The target is the HTH LytTR-type domain of the sensory transduction protein LytT from Bacillus anthracis: LALPIEESIVLVNIEDIVYVGLVDGKVTVKTVRETYVTHDTLVILEKKLPQASFMRVHRSFIANINHITEIQPWFNSTYNLIMKEGSKVPVSRTYAKELKKLLRI

The starting binder is an antibody Fv: VH: QVQLVQSGAEVKKPGASVKVSCKGSGYTFTSSWIHWVRQAPGQRLEWIGEIYARSGYAYYNQKFKGRVTLTVDISASTAYMELSSLRSEDTAVYYCARAVSIGGEGPVIAVWGQGTLVTVSS VL: DVVMTQSPLSLPVTPGEPASISCRSSQSFLDNYEFATLNWYLQKPGQSPQLLIYGISNRFSGVPDRFSGSGSGTDFTLKISRVEAEDVGVYYCMQSRLHTVTFGQGTKVEIK

This is the structural model for those sequences.
């Protein structure tokens, strides 16, 4: 995956990507090793990422399905995902139904 | 009975470090987030951070990032909080607390340790 | 940075009378970014905090029904319908988001 970062393009291994999220107003790509802040929008990254492995789970987050290890309930029919490297990713009510169908739960 | 038992009171000089332990019993240790909260004399509760026991992954209050390290020892069912470069304003009671799911919601900070007084004085 | 502001900070009460504590968040709980929730805790003199209300309005197990929580957006309230002597202590509201927790200043409730 080619990410525009400042004045460079950084090549990131798609399999290492844990999530893409809007964190503190910045589009952030979290990998198993490090975190990148990119100029690409969340919508652009959603299109660049393989749809078989990545799913929008929140207005501000796209999760790598292959990195999900746990789904923990939150409030008001929402959830938090525990990712393989340990980070949390929120799942909004709107996306929870689709995620449950995908994971057959 | 779910319990969190903390290490005893400590007296430290400025510039030193302190490591407080929090041993959990009566529940599956790896299934929970452990939070750390402090309370200076006469002051409000202040959140320090949280750690997931299964992964050891921690989130920190930015006020303490760089000075605080949260760890777990799964085999001992024990969480640790280490605070370095101590100052007099770090004098407080330090609590660990377990977050649990309640009624299909949560996790919610619900079970608290007894607290550990850390006094920083010259 | 979320700031939680409680009012009043000191609340002398007469047993049998109602009491009300307000908690205001500097940010709305309807954040597009992540969902927040609000809990209430009581710290009795010399004790660790204890959970009273979670998820704005749900009483924790063993908490008497004289305690109730309500609110939305930025404004939340804890009510005690008839204060008892055992209710003395400091009450804290607590905001929780994805990976950030913030407490209010506390409200000290004492018997007049």
């Amino acid at each position: 995956l080619a990410l525009p970062i400042e004045e460079s393009i950084v090549l990131v291994n798609i399999e290492d990507i844990v999530y893409v999220g809007l964190v503190d107003g910045k589009v952030t790509v979290k990998t198993v090793r490090e975190t990148y802040v990119t100029h690409d929008t969340l919508v652009i990254l959603e299109k660049k990422l393989p749809q078989a492995s990545f799913m929008r789970v929140h207005r501000s987050f796209i999760a790598n399905i292959n990195h999900i290890t746990e789904i923990q309930p939150w409030f008001n029919s929402t959830y938090n995902l525990i990712m393989k490297e340990g980070s949390k990713v929120p799942v909004s009510r709107t996306y929870a139904k689709e995620l449950k169908k995908l994971l057959r739960i | 009975q779910v319990q969190l038992v903390q290490s005893g009171a400590e007296v430290k000089k400025p510039g030193a470090s302190v490591k407080v332990s929090c041993k959990g019993s009566g529940y599956t240790f790896t299934s929970s987030w452990i939070h750390w909260v402090r309370q200076a004399p006469g002051q409000r509760l202040e959140w320090i951070g949280e750690i997931y026991a299964r992964s050891g992954y921690a989130y920190y209050n930015q006020k303490f990032k760089g000075r605080v390290t949260l760890t777990v020892d799964i085999s001992a069912s024990t969480a640790y909080m280490e605070l370095s470069s101590l100052r007099s304003e770090d004098t407080a009671v330090y609590y660990c607390a377990r977050a649990v799911s309640i009624g299909g919601e949560g996790p919610v900070i619900a079970v608290w340790g007894q607290g550990t007084l850390v006094t920083v004085s010259s | 940075d979320v700031v939680m502001t409680q009012s009043p900070l000191s609340l002398p009460v007469t047993p049998g009378e109602p009491a009300s504590i307000s908690c205001r968040s500097s940010q709305s709980f309807l954040d597009n970014y992540e969902f927040a929730t609000l809990n209430w805790y009581l710290q009795k003199p010399g004790q660790s905090p204890q959970l009273l209300i979670y998820g704005i309005s749900n009483r924790f197990s063993g908490v008497p029904d004289r305690f109730s929580g309500s609110g939305s957006g930025t404004d939340f309230t804890l009510k005690i319908s008839r204060v008892e002597a055992e209710d003395v202590g400091v009450y804290y509201c607590m905001q929780s988001r994805l990976h950030t927790v913030t407490f209010g200043q506390g409200t000290k409730v004492e018997i007049k």

Binder residues carry H: or L: for the heavy or light chain, and target residues have no prefix. Numbering runs sequentially along each chain. All structures and binding outcomes here are computed predictions, and none has been measured.

The site lies mostly on the target's strands. H:W33 and H:Y52 hydrogen-bond to Q72 and rest against I82, while H:E50 and H:R54 form salt bridges with K88 and E70, respectively. CDR-H3 and CDR-L1 meet the aromatic pair W74 and F75. Each trial alters the working design, the best one so far.

## Trial 1

H:E105 lies against F75, H:P107 against W74, and the backbone of L:Y33 hydrogen-bonds to H58. If only variants that improve binding qualify, does one with H:E105T, H:P107T and L:Y33D?

It qualifies: predicted binding goes up, and this becomes the working design. H:T105 makes a backbone-to-backbone hydrogen bond with F75, H:T107 grazes the aromatic pair, and L:D33 has no steady partner. Nearby, L:E34 gains contacts with N76, T78 and R93. The loops may settle better, though no single change can be credited.

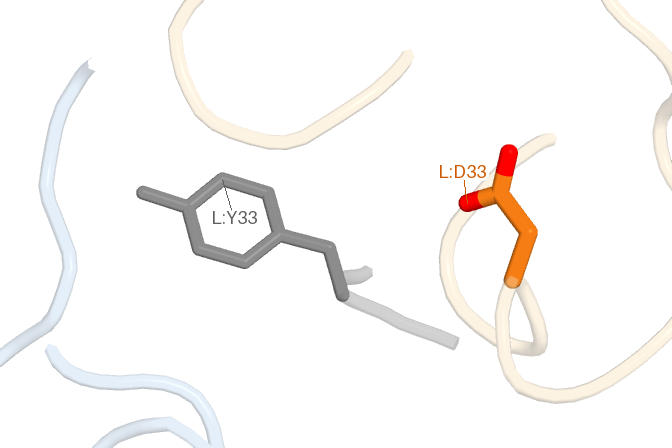
L:Y33D, with the old binder laid onto the new pose, the old side chain gray and the new orange; target residues, blue in close-ups, are too distant to draw. Dashes in these pictures mark polar contacts in a single prediction; the discussion ignores those that don't recur across predictions.

## Trial 2

H:G106 brushes P73, W74 and F75, while L:R97 has no steady contact. Is the binder worse after H:G106V and L:R97S?

Yes, it is predicted to bind worse, so neither is kept. H:V106 packs against F75 and L:S97 skims W74, but H:T105 and H:V108 lose their holds on F75. Those losses may outweigh the valine's new packing.

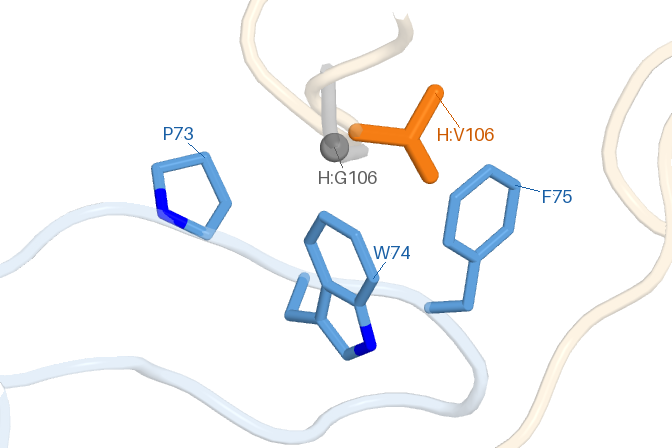
H:G106V beside target P73, W74 and F75.

## Trial 3

H:G106 and H:T107 lightly touch the aromatic pair. L:E34 hydrogen-bonds to N76 and R93 and lies against T78 and S92. Would you keep or drop H:G106T, H:T107V and L:E34L?

Drop them: modelled binding suffers badly. H:V107 engages P73 and W74, but H:T106 makes only glancing contact and the H:T105 bond to F75 disappears. L:L34 merely brushes H58 and R59, so losing the polar glutamate's contacts is one plausible cost.

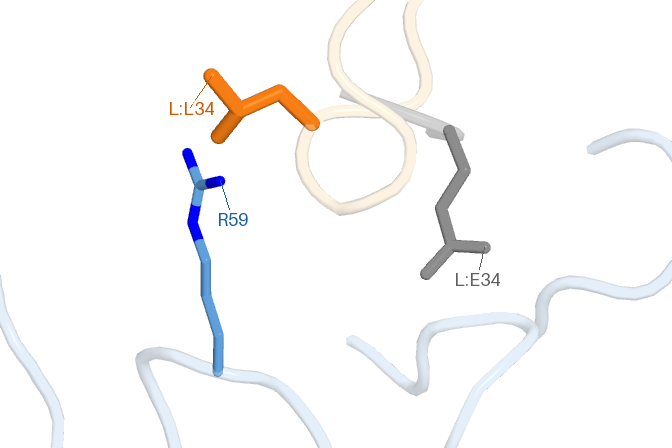
L:E34L near target R59, with the old binder laid onto the new pose.

## Trial 4

L:F35 nestles among H58, W74, T78, P90, V91 and S92, and H:G106 still skims P73 through F75. Is binding preserved with H:G106V and L:F35L?

No, predicted binding is reduced, and the working design stands. L:L35 retains a backbone bond to W74 but packs only against T78 and P90. H:V106 meets F75, and again the H:T105 and H:V108 contacts there vanish. Either loop could account for the decline.

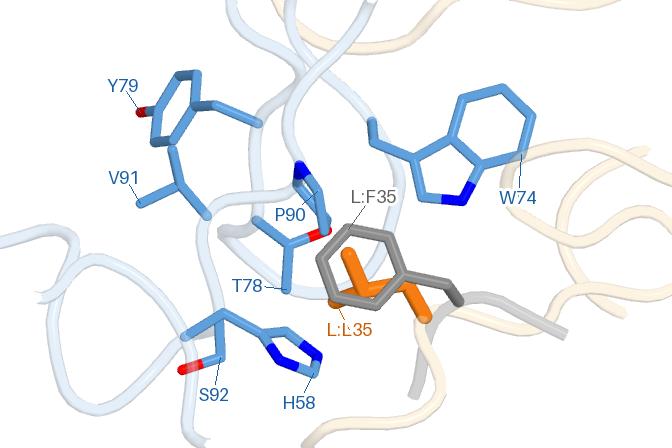
L:F35L among target H58, W74, T78, P90 and S92.

## Trial 5

H:Y52 hydrogen-bonds to E70 and Q72, and H:R54 pairs with E70. H:G106 grazes the aromatic pair, and L:N32 grazes R59. Do H:Y52I, H:R54Y, H:G106M and L:N32D together qualify as an improvement?

They don't: predicted binding falls sharply, and they are discarded. The binder's placement is too uncertain for new contacts to be read. Removing two polar partners of E70 is a reasonable suspect, but remains a guess.

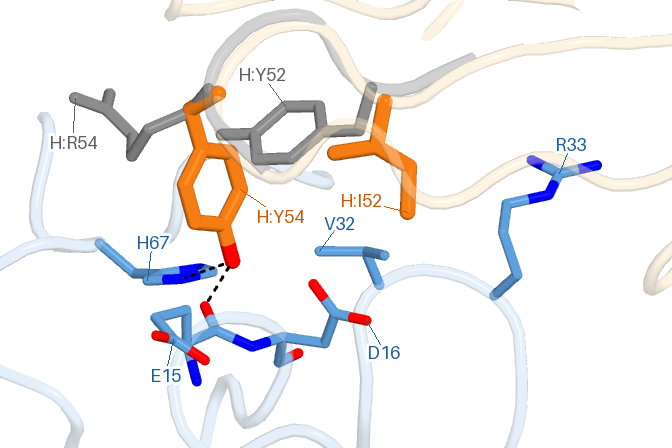
H:R54Y and H:Y52I with target E15, D16, V32, R33 and H67, the old binder laid onto the new pose.

## Trial 6

H:S55 sits lightly by G86, H:G106 by the aromatic pair and L:N32 by R59, whereas L:F35 is extensively packed. Do H:S55T, H:G106T, L:N32P and L:F35G make a worse binder?

Yes, computed binding is weaker, and the set is dropped. H:T55 meets G86, H:T106 engages W74 and F75, and L:P32 brushes T78. L:G35 keeps the backbone bond to W74 but has no side chain to pack. That probably hurts, as may the loss of the H:T105 bond to F75.

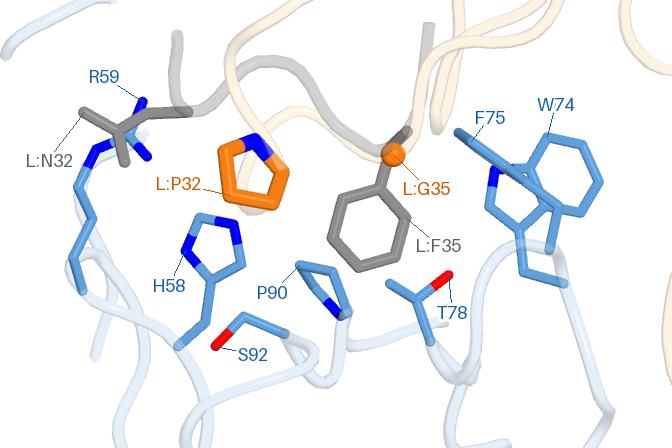
L:F35G and L:N32P near target H58, R59, W74, T78 and P90.

## Trial 7

L:L98 rests on K88 and P90, L:N32 grazes R59, and neither H:S101 nor L:T100 has a steady contact. Would you keep H:S101I, L:N32D, L:L98P and L:T100S?

Keep them: predicted binding improves, and all join the working design. H:I101 reaches Q72 and P73, while L:P98 packs against W74 and N80 and bonds to K88 through its backbone. L:D32 and L:S100 have no steady partners. H:T107 gains holds on P73 and W74 as the H:T105 backbone bond and H:V108 packing at F75 go. The new packing, perhaps helped by proline's rigidity, likely contributes.

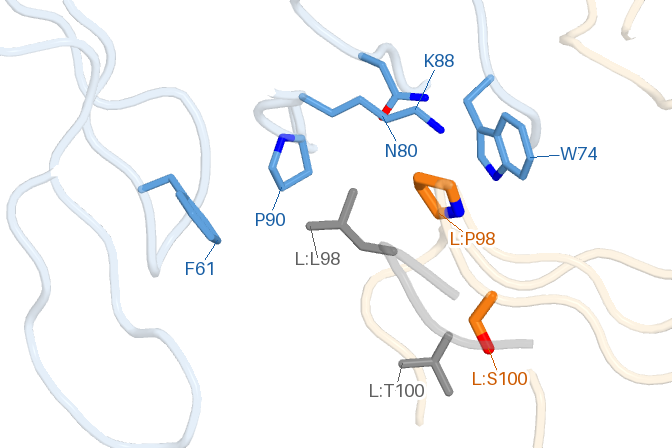
L:L98P and L:T100S with target W74, N80, K88 and P90.

## Trial 8

In this working design, H:G106 skims P73 through F75, and L:F35 touches H58, W74, T78 and P90 through S92. Is binding preserved when H:G106V and L:F35L are made here?

It is preserved and improved in the prediction, so both are carried forward. H:V106 covers F75, and L:L35 packs against W74 and S92 as well as T78 and P90. L:D33 gains contact with R59, and L:H99 bonds to the K88 backbone.

The same pair hurt in trial 4, so the surrounding sequence matters. Possibly leucine now fits better, and valine costs less because the H:T105 backbone bond is already gone.

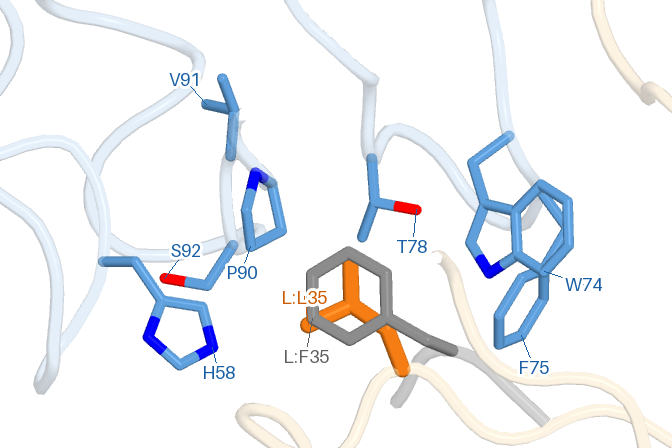
L:F35L with target H58, W74, T78, P90 and S92.

## Trial 9

H:S55 only just reaches G86, as L:R97 does W74. With room only for improvements, does the H:S55T and L:R97S variant qualify?

It doesn't: predicted binding is about flat. H:T55 packs against G86, and L:S97 remains at the edge of W74. Both positions seem peripheral enough to tolerate these changes.

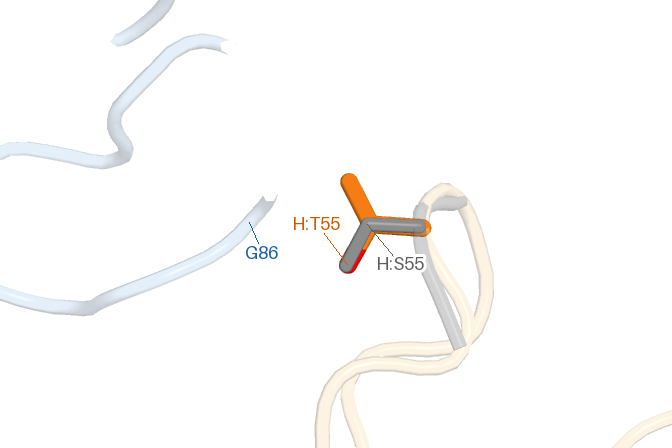
H:S55T beside target G86.

## Trial 10

H:T105 brushes P73 through F75. L:L35 and L:P98 both pack against W74 and P90, among other neighbours. Is the binder worse after H:T105L, L:L35Q and L:P98V?

Yes, it is modelled to bind worse, and none is retained. H:L105 stays marginal, L:Q35 hydrogen-bonds to T78 and S92, and L:V98 touches N80, K88 and P90. Neither light-chain position now packs against W74, and L:H99 loses its K88 bond. The added polar bonds apparently cannot compensate.

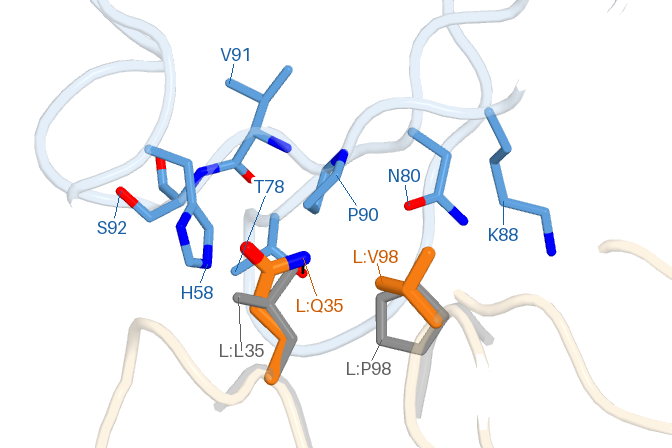
L:L35Q and L:P98V among target T78, N80, K88, P90 and S92.

## Trial 11

L:A36 grazes F75 and L:R97 grazes W74, while L:H99 lies against K88 and bonds to its backbone. Would you keep or drop L:A36S, L:R97S and L:H99T?

Drop them: predicted binding suffers greatly. The serines make only faint contacts, L:T99 loses hold of the target, and L:L35 loses its backbone bond to W74. Since L:R97S was tolerated in trial 9, suspicion falls on the other changes, especially the lost K88 contact.

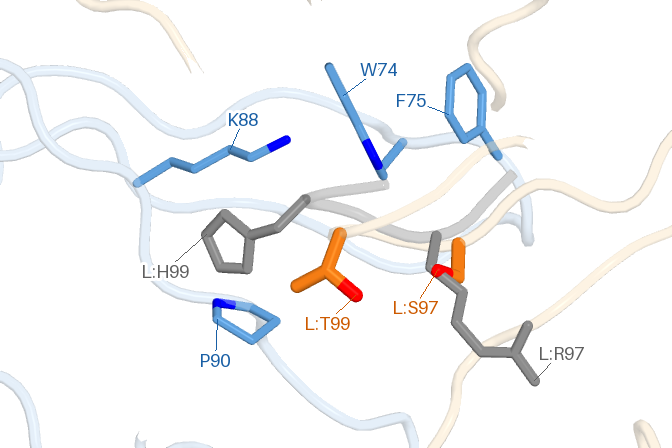
L:H99T and L:R97S with target W74, F75, K88 and P90.

## Trial 12

H:S55 skims G86, while L:P98 contacts W74, N80 and P90 and bonds to K88. Is binding preserved with H:S55Q and L:P98L?

No, computed binding is much reduced, and the pair is set aside. H:Q55 hydrogen-bonds to T69, and nearby heavy-chain contacts rearrange. L:L98 packs only against K88 and P90, and both it and L:H99 lose their bonds to K88. This suggests proline helps position CDR-L3, though the glutamine may share the blame.

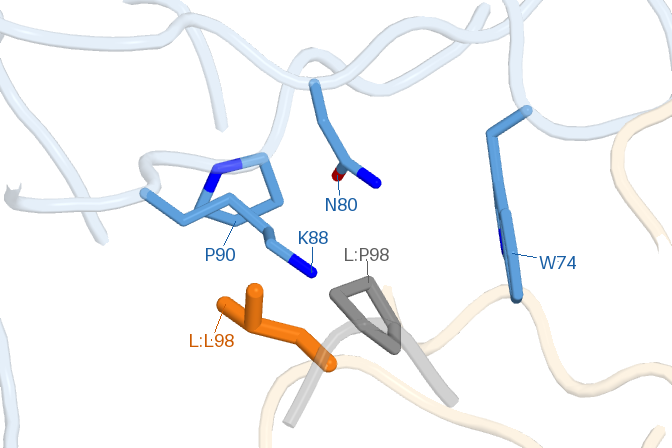
L:P98L beside target W74, N80, K88 and P90.

## Trial 13

H:Y57 spans E85, G86 and S87, and L:L35 fits against W74, T78, P90 and S92. If better binding is the requirement, do H:Y57L and L:L35Y qualify?

They don't: predicted binding drops steeply. H:L57 reaches only G86. L:Y35 keeps W74 and P90 and bonds to N80, but L:D33 loses its salt bridge with R59 and H:V106 leaves F75. Reduced coverage at H:57 and a bulky ring displacing the loops are both plausible causes.

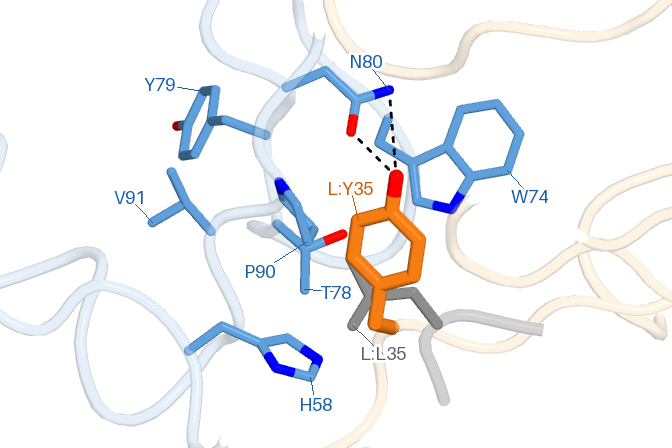
L:L35Y among target H58, W74, T78, N80 and P90.

## Trial 14

L:L35 packs against W74, T78, P90 and S92, and L:H99 holds K88 by packing and a hydrogen bond. Is the binder worse after L:L35V and L:H99V?

No, it is predicted to bind about the same, and the working design stays. L:V35 retains T78 and the backbone bond to W74, while L:V99 still lies against K88. New L:D33 contacts with the R59 backbone and S92 may offset what is lost.

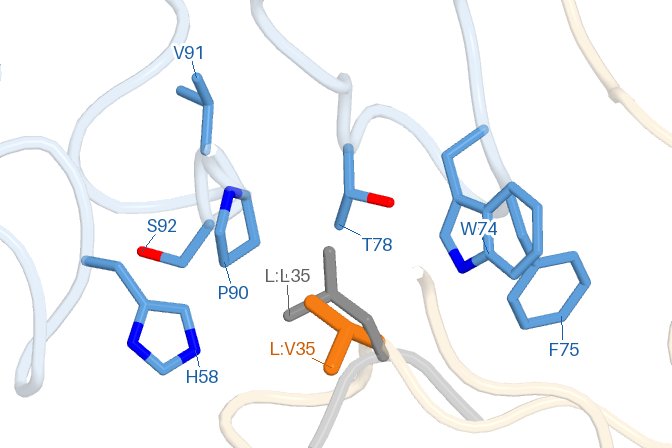
L:L35V with target W74, T78, P90 and S92.

## Trial 15

H:T107 hydrogen-bonds to the P73 and W74 backbones. L:D31 and L:D33 form salt bridges with R59, and L:D32 now forms one with R93. Would you keep H:T107L, L:D31W, L:D32W and L:D33E?

Drop them: modelled binding is far weaker. L:E33 preserves its salt bridge, but the tryptophans offer only backbone bonds to R59 and H58. H:L107 holds W74 but loses P73. Removing negative charges beside two arginines probably costs much, and threonine's hydroxyl may also be missed.

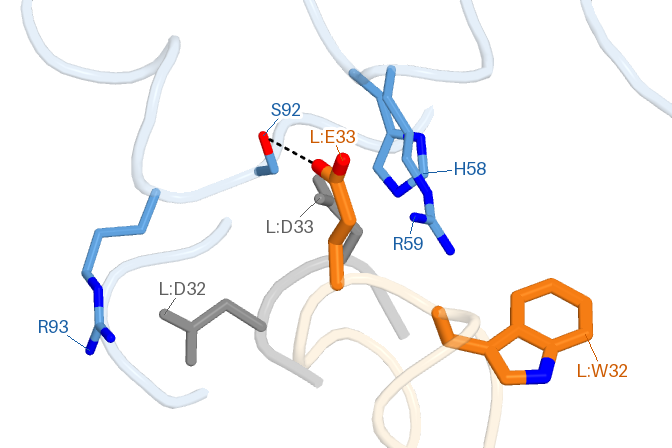
L:D33E and L:D32W near target H58, R59, S92 and R93.

## Trial 16

H:V106 rests on F75, H:T107 bonds to P73 and W74, L:A36 brushes F75, and L:H99 holds K88. Is binding preserved with H:V106T, H:T107V, L:A36L and L:H99T?

No, predicted binding is greatly reduced, and the changes are rejected. The binder shifts, with H:T106 bonding to the N76 and S77 backbones and H:V107 lying along P73 through F75. L:L36 and L:T99 lack steady contacts, and L:D33 loses R59. As in trial 11, releasing K88 may matter, but both trials also replace L:A36.

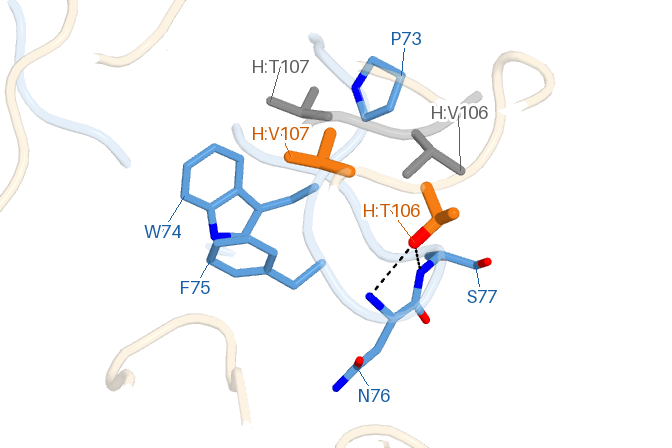
H:T107V and H:V106T along target P73 through S77, with the old binder laid onto the new pose.

## The resulting design

The best design comes from trial 8 and is predicted to bind far better than the start. It carries H:S101I, H:E105T, H:G106V, H:P107T, L:N32D, L:Y33D, L:F35L, L:L98P and L:T100S.

Its sequence is: VH: QVQLVQSGAEVKKPGASVKVSCKGSGYTFTSSWIHWVRQAPGQRLEWIGEIYARSGYAYYNQKFKGRVTLTVDISASTAYMELSSLRSEDTAVYYCARAVIIGGTVTVIAVWGQGTLVTVSS VL: DVVMTQSPLSLPVTPGEPASISCRSSQSFLDDDELATLNWYLQKPGQSPQLLIYGISNRFSGVPDRFSGSGSGTDFTLKISRVEAEDVGVYYCMQSRPHSVTFGQGTKVEIK

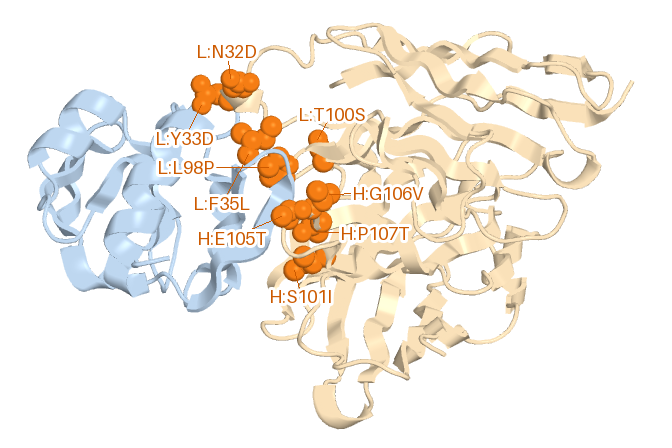
The whole complex, with the target pale blue, the binder pale orange and side chains that differ from the start as orange spheres.

Because the changes came in groups, preferences at single positions are inferences. The predictions favor keeping the aromatic residues H:W33, H:Y52, H:Y57 and H:Y59 over the strands, with H:E50 opposite K88 and H:R54 opposite E70. They also favor acidic residues from L:31 to L:34, facing R59 and R93.

Around P73, W74, F75 and P90, they favor compact, mostly nonpolar side chains: H:I101, H:V106, L:L35 and L:P98, with H:T107 supplying hydrogen bonds. The H:V106 and L:L35 pair helps only once the trial 7 changes are present. L:99 appears to need a side chain that stays against K88, as histidine and valine do.

The predictions argue against stripping E70 of its polar partners, swapping CDR-L1 acids for hydrophobic residues, or replacing L:P98. Glycine, glutamine or tyrosine at L:35 and threonine at L:99 likewise appear only in variants predicted to bind worse.